# Substitutions in a nanobody against a KEOPS Pcc1-like subunit

The target, a KEOPS complex Pcc1-like subunit from a Candidatus Bathyarchaeota archaeon: MVILMVKAEAKITIPFNSSTTLRAVAKAISIDDKNQPSRKASVKTKVEKRTLKVTIKADDIPSLRATFNSHLRLILACMGVIENLKSLR

The starting nanobody, numbered sequentially rather than by an antibody scheme: QVQLQESGGGLEQAGDSLRLSCAASGLTIRNYSMGWFRQAPGKEREFVAYIVVIVDATYYTNSVKGRFTISRDNAKNTVYLQMNSLKPEDTAVYYCARGRSGEFADYESEYDYWGQGTQVTVSS

Here is the predicted structure of the unmutated complex.
Amino acid sequence: MVILMVKAEAKITIPFNSSTTLRAVAKAISIDDKNQPSRKASVKTKVEKRTLKVTIKADDIPSLRATFNSHLRLILACMGVIENLKSLR
Amino acid sequence: QVQLQESGGGLEQAGDSLRLSCAASGLTIRNYSMGWFRQAPGKEREFVAYIVVIVDATYYTNSVKGRFTISRDNAKNTVYLQMNSLKPEDTAVYYCARGRSGEFADYESEYDYWGQGTQVTVSS
Repeated sequence: MVILMVKAEAKITIPFNSSTTLRAVAKAISIDDKNQPSRKASVKTKVEKRTLKVTIKADDIPSLRATFNSHLRLILACMGVIENLKSLR
Repeated sequence: QVQLQESGGGLEQAGDSLRLSCAASGLTIRNYSMGWFRQAPGKEREFVAYIVVIVDATYYTNSVKGRFTISRDNAKNTVYLQMNSLKPEDTAVYYCARGRSGEFADYESEYDYWGQGTQVTVSS
């Protein structure tokens, strides 16, 4: 048995005002995760009420930093695009 | 007059709760990471918790996970550290700091502005 030590964990918790926006962002994250070969970190995404919760577990801090930042950038980009479309109507 | 001011420190017993505040004046926190660090007697200052203020994204060191919660109030330009289930090992001076950006920041060198610290003492 190989015991893998999870050295680092981060949580991204983002409340949304809109369930529509939340679902769109959550879907974008799910598609991106499926299209990339895993494997320096594991990522778990949950939607609870109007809150997006992303849990990242990694073997080391550099992997955690990279995964955290890439997910944060994707989330912010998706929120910016969705909000722009709403303001244009 | 750029300032981060911690408050809320004190003497508590193990198992108790305490909330620290960090009020920013002369600088905004909205677009930045904010962090809490602590320094126990005779030890180097260590990372405790971090928040990307604009989206409420958080990260915690393992020893405080599940017990501490970082949060913010953008209207008050303030971040908080709620400390539940306190242990004697939590005894330290707690520092609030603002990062250069909203990116992941768990090293001291990633923070440009620092408060003076507030003492938290937990007796067994």

The site combines a strand, target K7 to I14, with a helical face. That face offers hydrophobic I61, L64, F68, L72, I75 and L76 alongside polar R65, N69 and R73.

All structures and binding effects here come from computation, and none has been measured. Each candidate is compared with the incumbent, the best design so far. Initially that is the starting nanobody, which has no reliable pose on the target.

## V55I

After V55I, predicted affinity is lower. The substitution adds a methylene to a branched CDR2 side chain, but neither version docks convincingly, so no contact can be blamed.

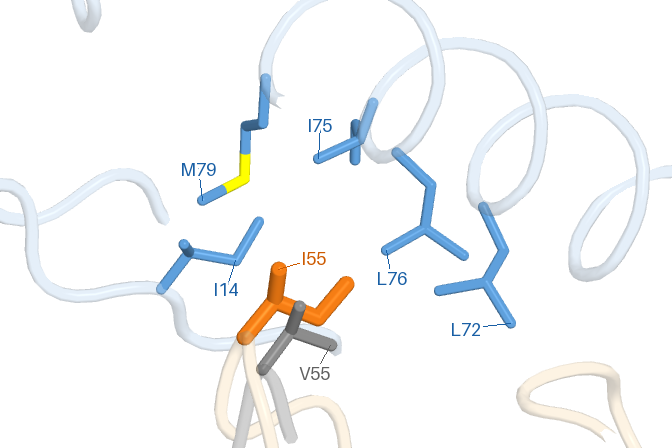
V55I near target I14, L72 and L76, with the old side chain gray, the new one orange and target residues blue. The close-ups each come from a single predicted structure, whose polar contacts are dashed; a bond that most other predictions lack is treated as absent in the text.

## Y107W

Following Y107W, modelled binding is essentially unaltered. A larger aromatic at this CDR3 position leaves the pose unresolved, and tyrosine stays.

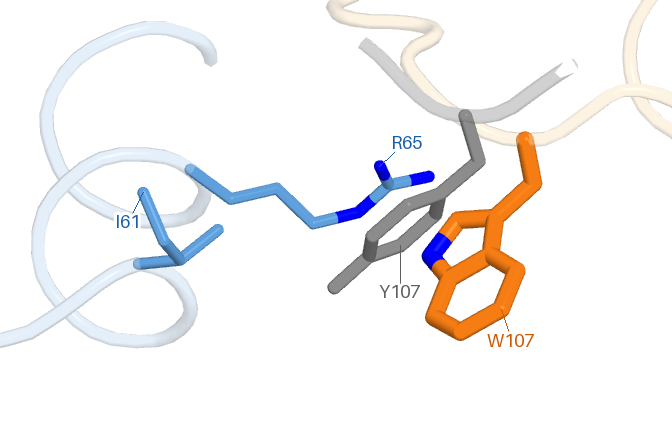
Y107W with target I61 and R65.

## F104Y

F104Y weakens predicted binding. It adds a hydroxyl to a CDR3 ring, and without a trustworthy pose we cannot say what that group meets.

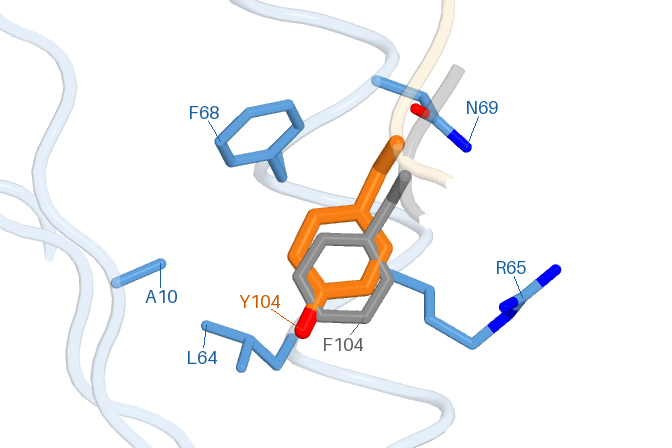
F104Y with target A10, L64, R65, F68 and N69.

## F104M

Computed engagement of the target wanes with F104M. Methionine keeps the position hydrophobic but gives up the flat, rigid ring. The pose remains uncertain.

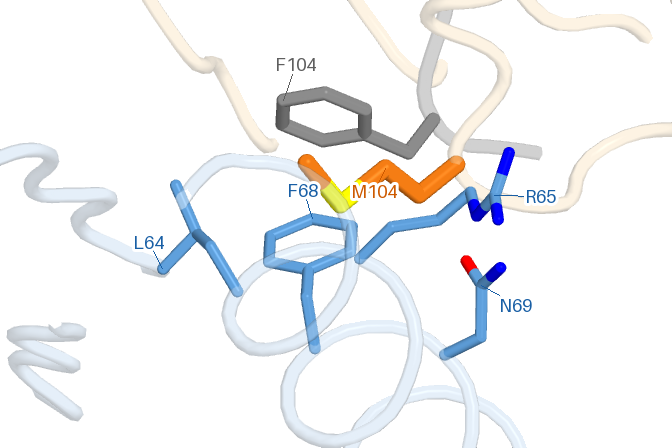
F104M with target L64, R65, F68 and N69.

## Y59N

For Y59N, predicted affinity declines from the incumbent's. A CDR2 aromatic becomes a short amide, with no dependable contacts to explain the loss.

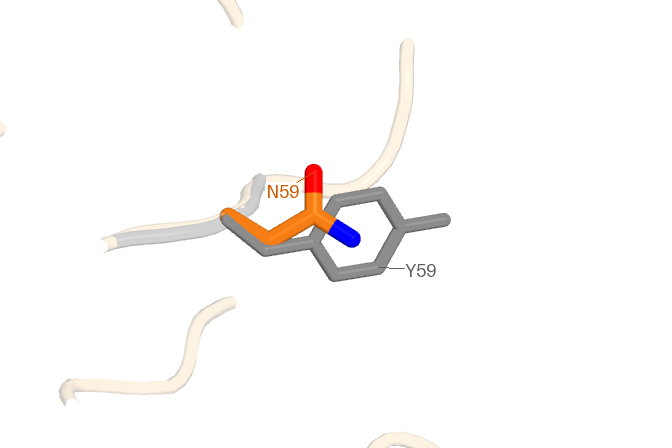
Y59N, with the old binder laid onto the new pose and no target residue close enough to draw.

## F104Q

Under F104Q, expected affinity moves downward, again without a settled pose. Since tyrosine, methionine and glutamine all fall short, this position seems to prefer a plain nonpolar ring.

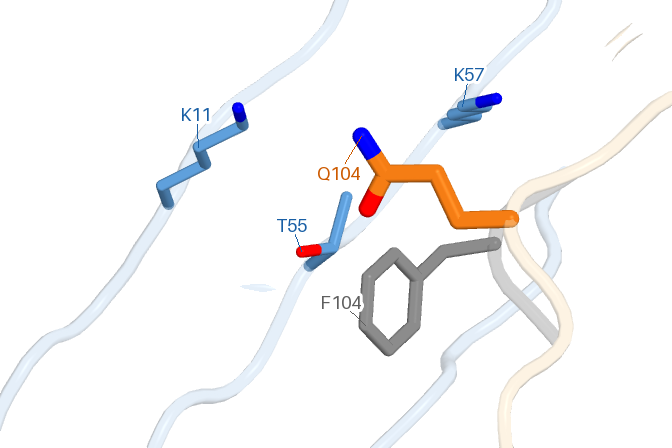
F104Q near target K11, T55 and K57, with the old binder laid onto the new pose.

## A57Q

After A57Q, computed affinity is lower. A small CDR2 residue becomes long and polar, but the docking is too uncertain to show why that hurts. The starting sequence remains the incumbent.

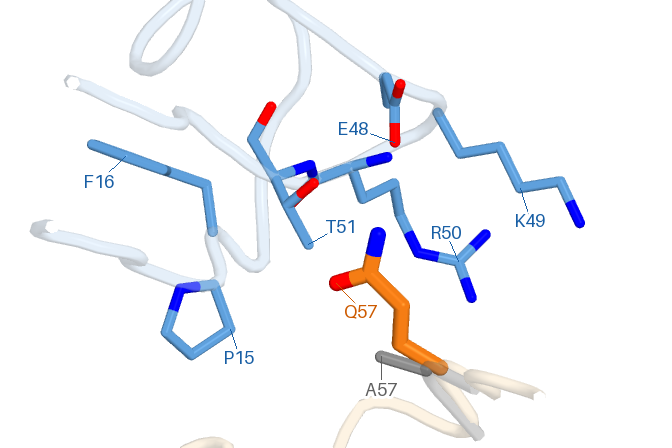
A57Q near target P15, F16 and E48 to T51, with the old binder laid onto the new pose.

## Y107R

Following Y107R, predicted binding is enhanced, and this candidate becomes the incumbent. The nanobody now has a credible pose, with CDR3 on the helical face and CDR2 reaching the strand.

The arginine's own contacts do not explain the gain. It lies close to target R65, where like charges should repel. Tryptophan made little difference here, so arginine may act indirectly, perhaps on the loop's conformation.

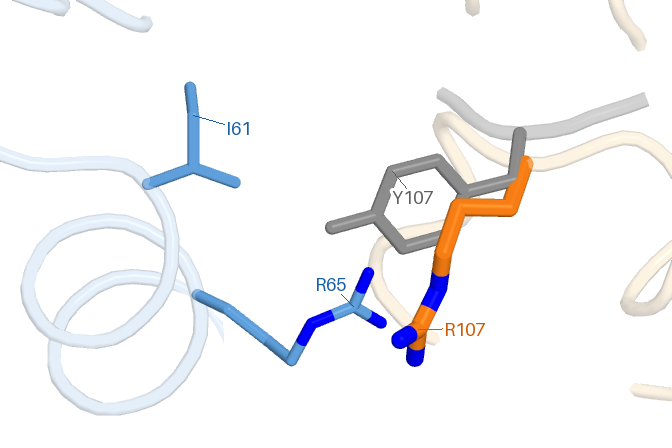
Y107R with target I61 and R65.

## A57G

A57G improves predicted binding and is carried forward with R107. The alanine rested against target I12, whereas glycine only grazes target K11, I12 and F68.

The neighbours rearrange. Binder V55 leaves target L76 for I12, binder I54 takes over L76, and binder Y59 gains target I61. Removing the methyl, or freeing the backbone, probably lets CDR2 seat its hydrophobic residues better, which would also fit glutamine's poor showing.

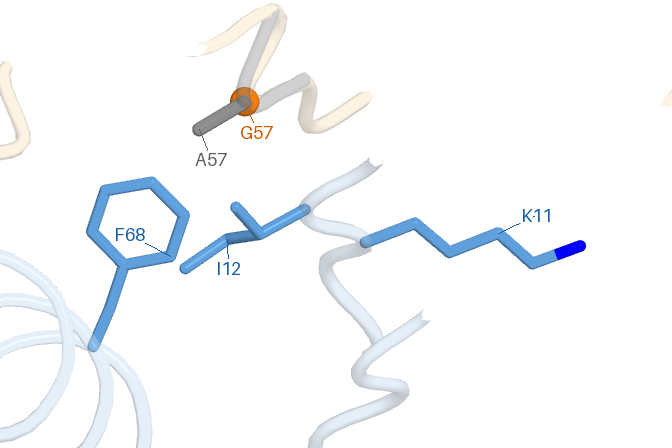
A57G with target K11, I12 and F68.

## F104V

Modelled engagement falls sharply with F104V. In the incumbent, the phenylalanine lies against target L64, R65 and F68, while its backbone hydrogen-bonds to target R65 and N69. With valine there is no longer a reliable pose.

Valine is presumably too short to cover this patch. Together with the earlier replacements, this suggests that the ring's shape matters as well as its hydrophobicity.

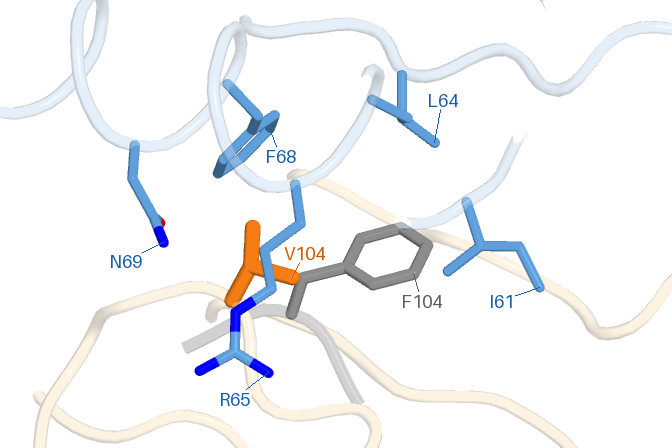
F104V with target I61, L64, R65, F68 and N69.

## Y50K

Y50K brings a large decline in predicted affinity. The CDR2 tyrosine contacts target F68, and with lysine the pose becomes uncertain. A likely cost is placing a charge beside that nonpolar ring, where it would be poorly solvated.

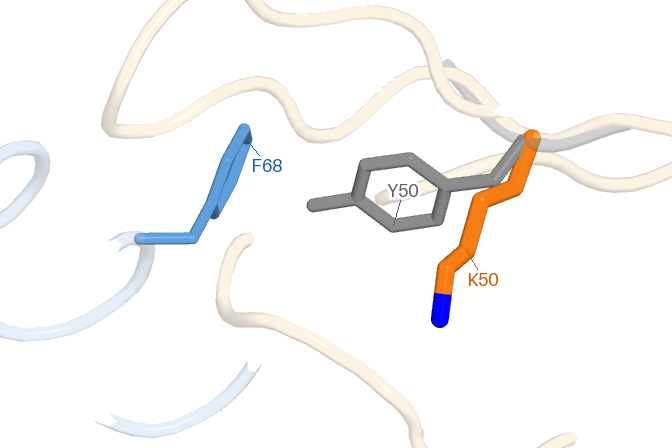
Y50K with target F68, the variant laid onto the earlier design's pose.

## E103P

Under E103P, expected affinity drops steeply. The CDR3 glutamate sits against target N69 and forms a salt bridge with target R73, while the proline variant cannot be placed with confidence.

Proline removes the charge and also restricts the backbone next to binder F104. Either could be responsible, and this candidate cannot separate them.

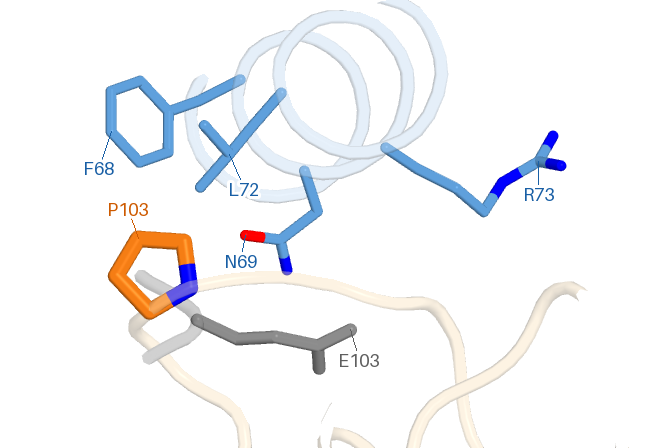
E103P with target F68, N69, L72 and R73.

## Y59N on the A57G/Y107R background

After Y59N, predicted affinity is far lower. Here the tyrosine bridges target E9 and A10 on the strand and I61 and L64 on the helix. With asparagine the defined pose disappears. The substitution also hurt the starting design, and a short amide probably cannot replace the ring's broad packing surface.

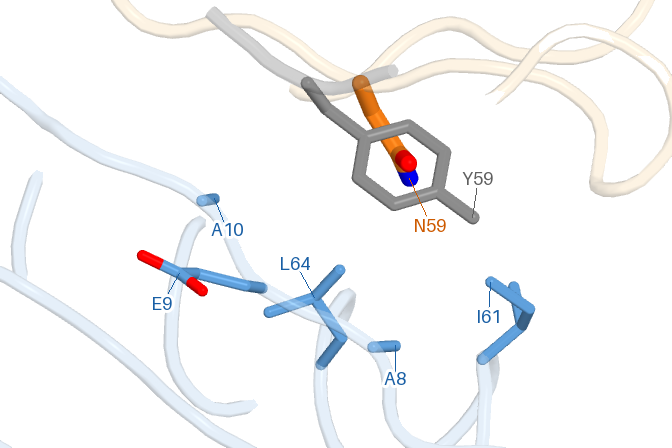
Y59N with target A8, E9, A10, I61 and L64.

## Y50M

Following Y50M, computed binding is enhanced, and methionine joins G57 and R107 in the incumbent. It makes only glancing contact with target F68, against which tyrosine packed, so the gain seems to arise elsewhere.

The backbone hydrogen bond to target T13 passes from binder D56 to V55. Binder E103 gains target L72, and framework K65 of the binder now rests on target E9, while binder Y59 gives up target E9 and A10. A slimmer side chain may let CDR2 settle differently along the strand. Given the lysine result, it apparently needs to stay uncharged too.

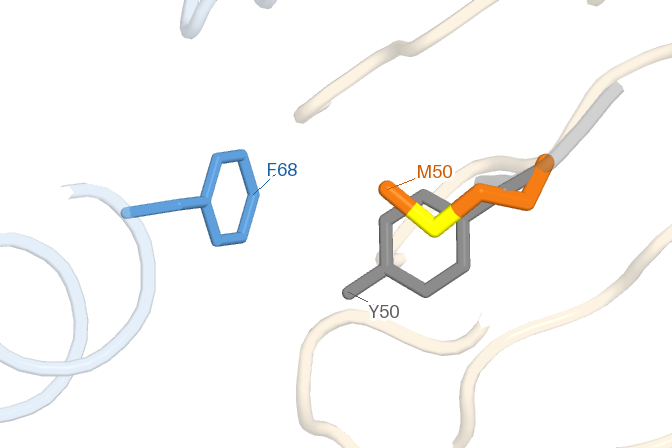
Y50M with target F68.

## V55I on the Y50M/A57G/Y107R background

V55I has no appreciable effect on predicted binding here. Like valine, isoleucine contacts target I12, I14 and L72 and keeps the backbone bond to target T13. It also reaches target F68, but binder K65 loses its packing on target E9. These changes may offset each other. The extra carbon has helped in neither background, and valine stays.

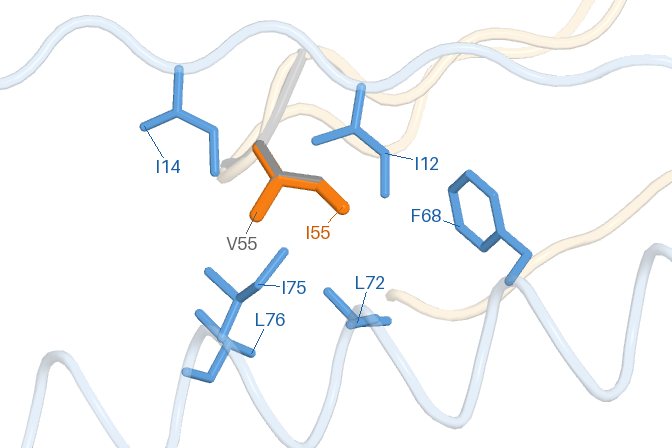
V55I with target I12, I14, F68, L72, I75 and L76.

## G57N

Predicted engagement falls markedly with G57N. Where glycine hardly met the target, asparagine hydrogen-bonds to the backbone of target K11 and leans on target F68. Binder E103 and R107 also gain packing on target R73 and R65, respectively.

However, binder V52 loses target L72, binder I54 loses target L76, and binder V55 loses its backbone bond to target T13. The side chain appears to make its own contacts by displacing more valuable ones.

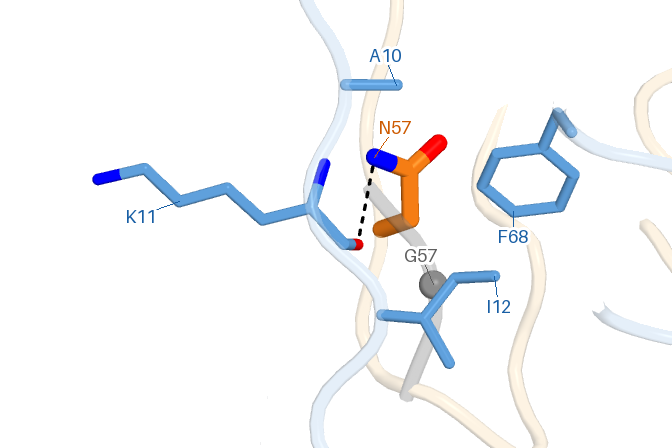
G57N with target A10, K11, I12 and F68.

## G57W

For G57W, computed affinity declines from the incumbent's. The indole adds packing on target A10 and F68 that glycine lacks, and binder R107 settles against target R65. Meanwhile, binder V52 leaves target L72, and the backbone bonds from binder V55 to target T13 and binder T58 to target K11 both break.

Tryptophan costs less than asparagine, so size alone does not set the penalty. Still, every comparison here is consistent with a side chain hindering the loop's fit against the strand.

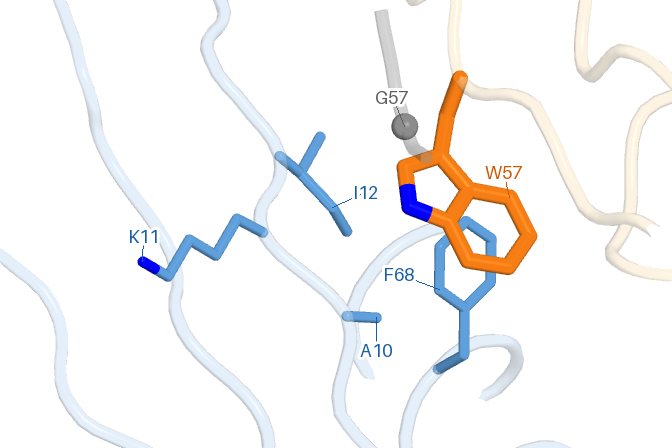
G57W with target A10, K11, I12 and F68.

## The best design

The best design is Y50M/A57G/Y107R, which has a confidently modelled interface and is predicted to bind far better than the start: QVQLQESGGGLEQAGDSLRLSCAASGLTIRNYSMGWFRQAPGKEREFVAMIVVIVDGTYYTNSVKGRFTISRDNAKNTVYLQMNSLKPEDTAVYYCARGRSGEFADRESEYDYWGQGTQVTVSS

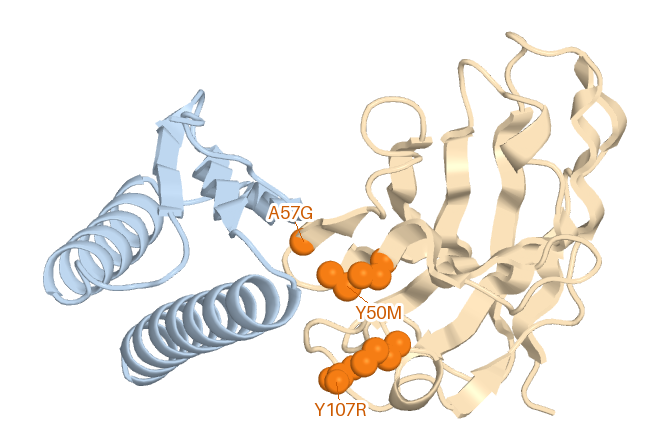
The final complex, with the target pale blue, the binder pale orange and side chains that differ from the start as orange spheres.

## What this target wants

Along the target strand, the predictions favor backbone pairing, with binder V55 bonded to target T13 and binder T58 to target K11. Glycine at binder 57 appears to permit this fit. Modest aliphatic side chains cover the adjoining hydrophobic surface: binder V52 on target F68 and L72, I54 on target L76, and V55 on target I12, I14 and L72.

On the helical face, they favor phenylalanine at binder 104, against target L64, R65 and F68, and tyrosine at binder 59, against target L64. Binder 50 does best with uncharged, flexible methionine.

Complementary charges line the modelled interface, pairing binder E103 with target R73, binder D106 with target R65, and binder K65 with target E9, though no candidate isolates a salt bridge's worth. Arginine is favored at binder 107 despite its like-charged neighbour, for reasons the contacts leave open.

The predictions argue against replacing F104, shortening Y59 to an amide, putting lysine at 50 or proline at 103, and adding a side chain at 57, even one that makes new contacts.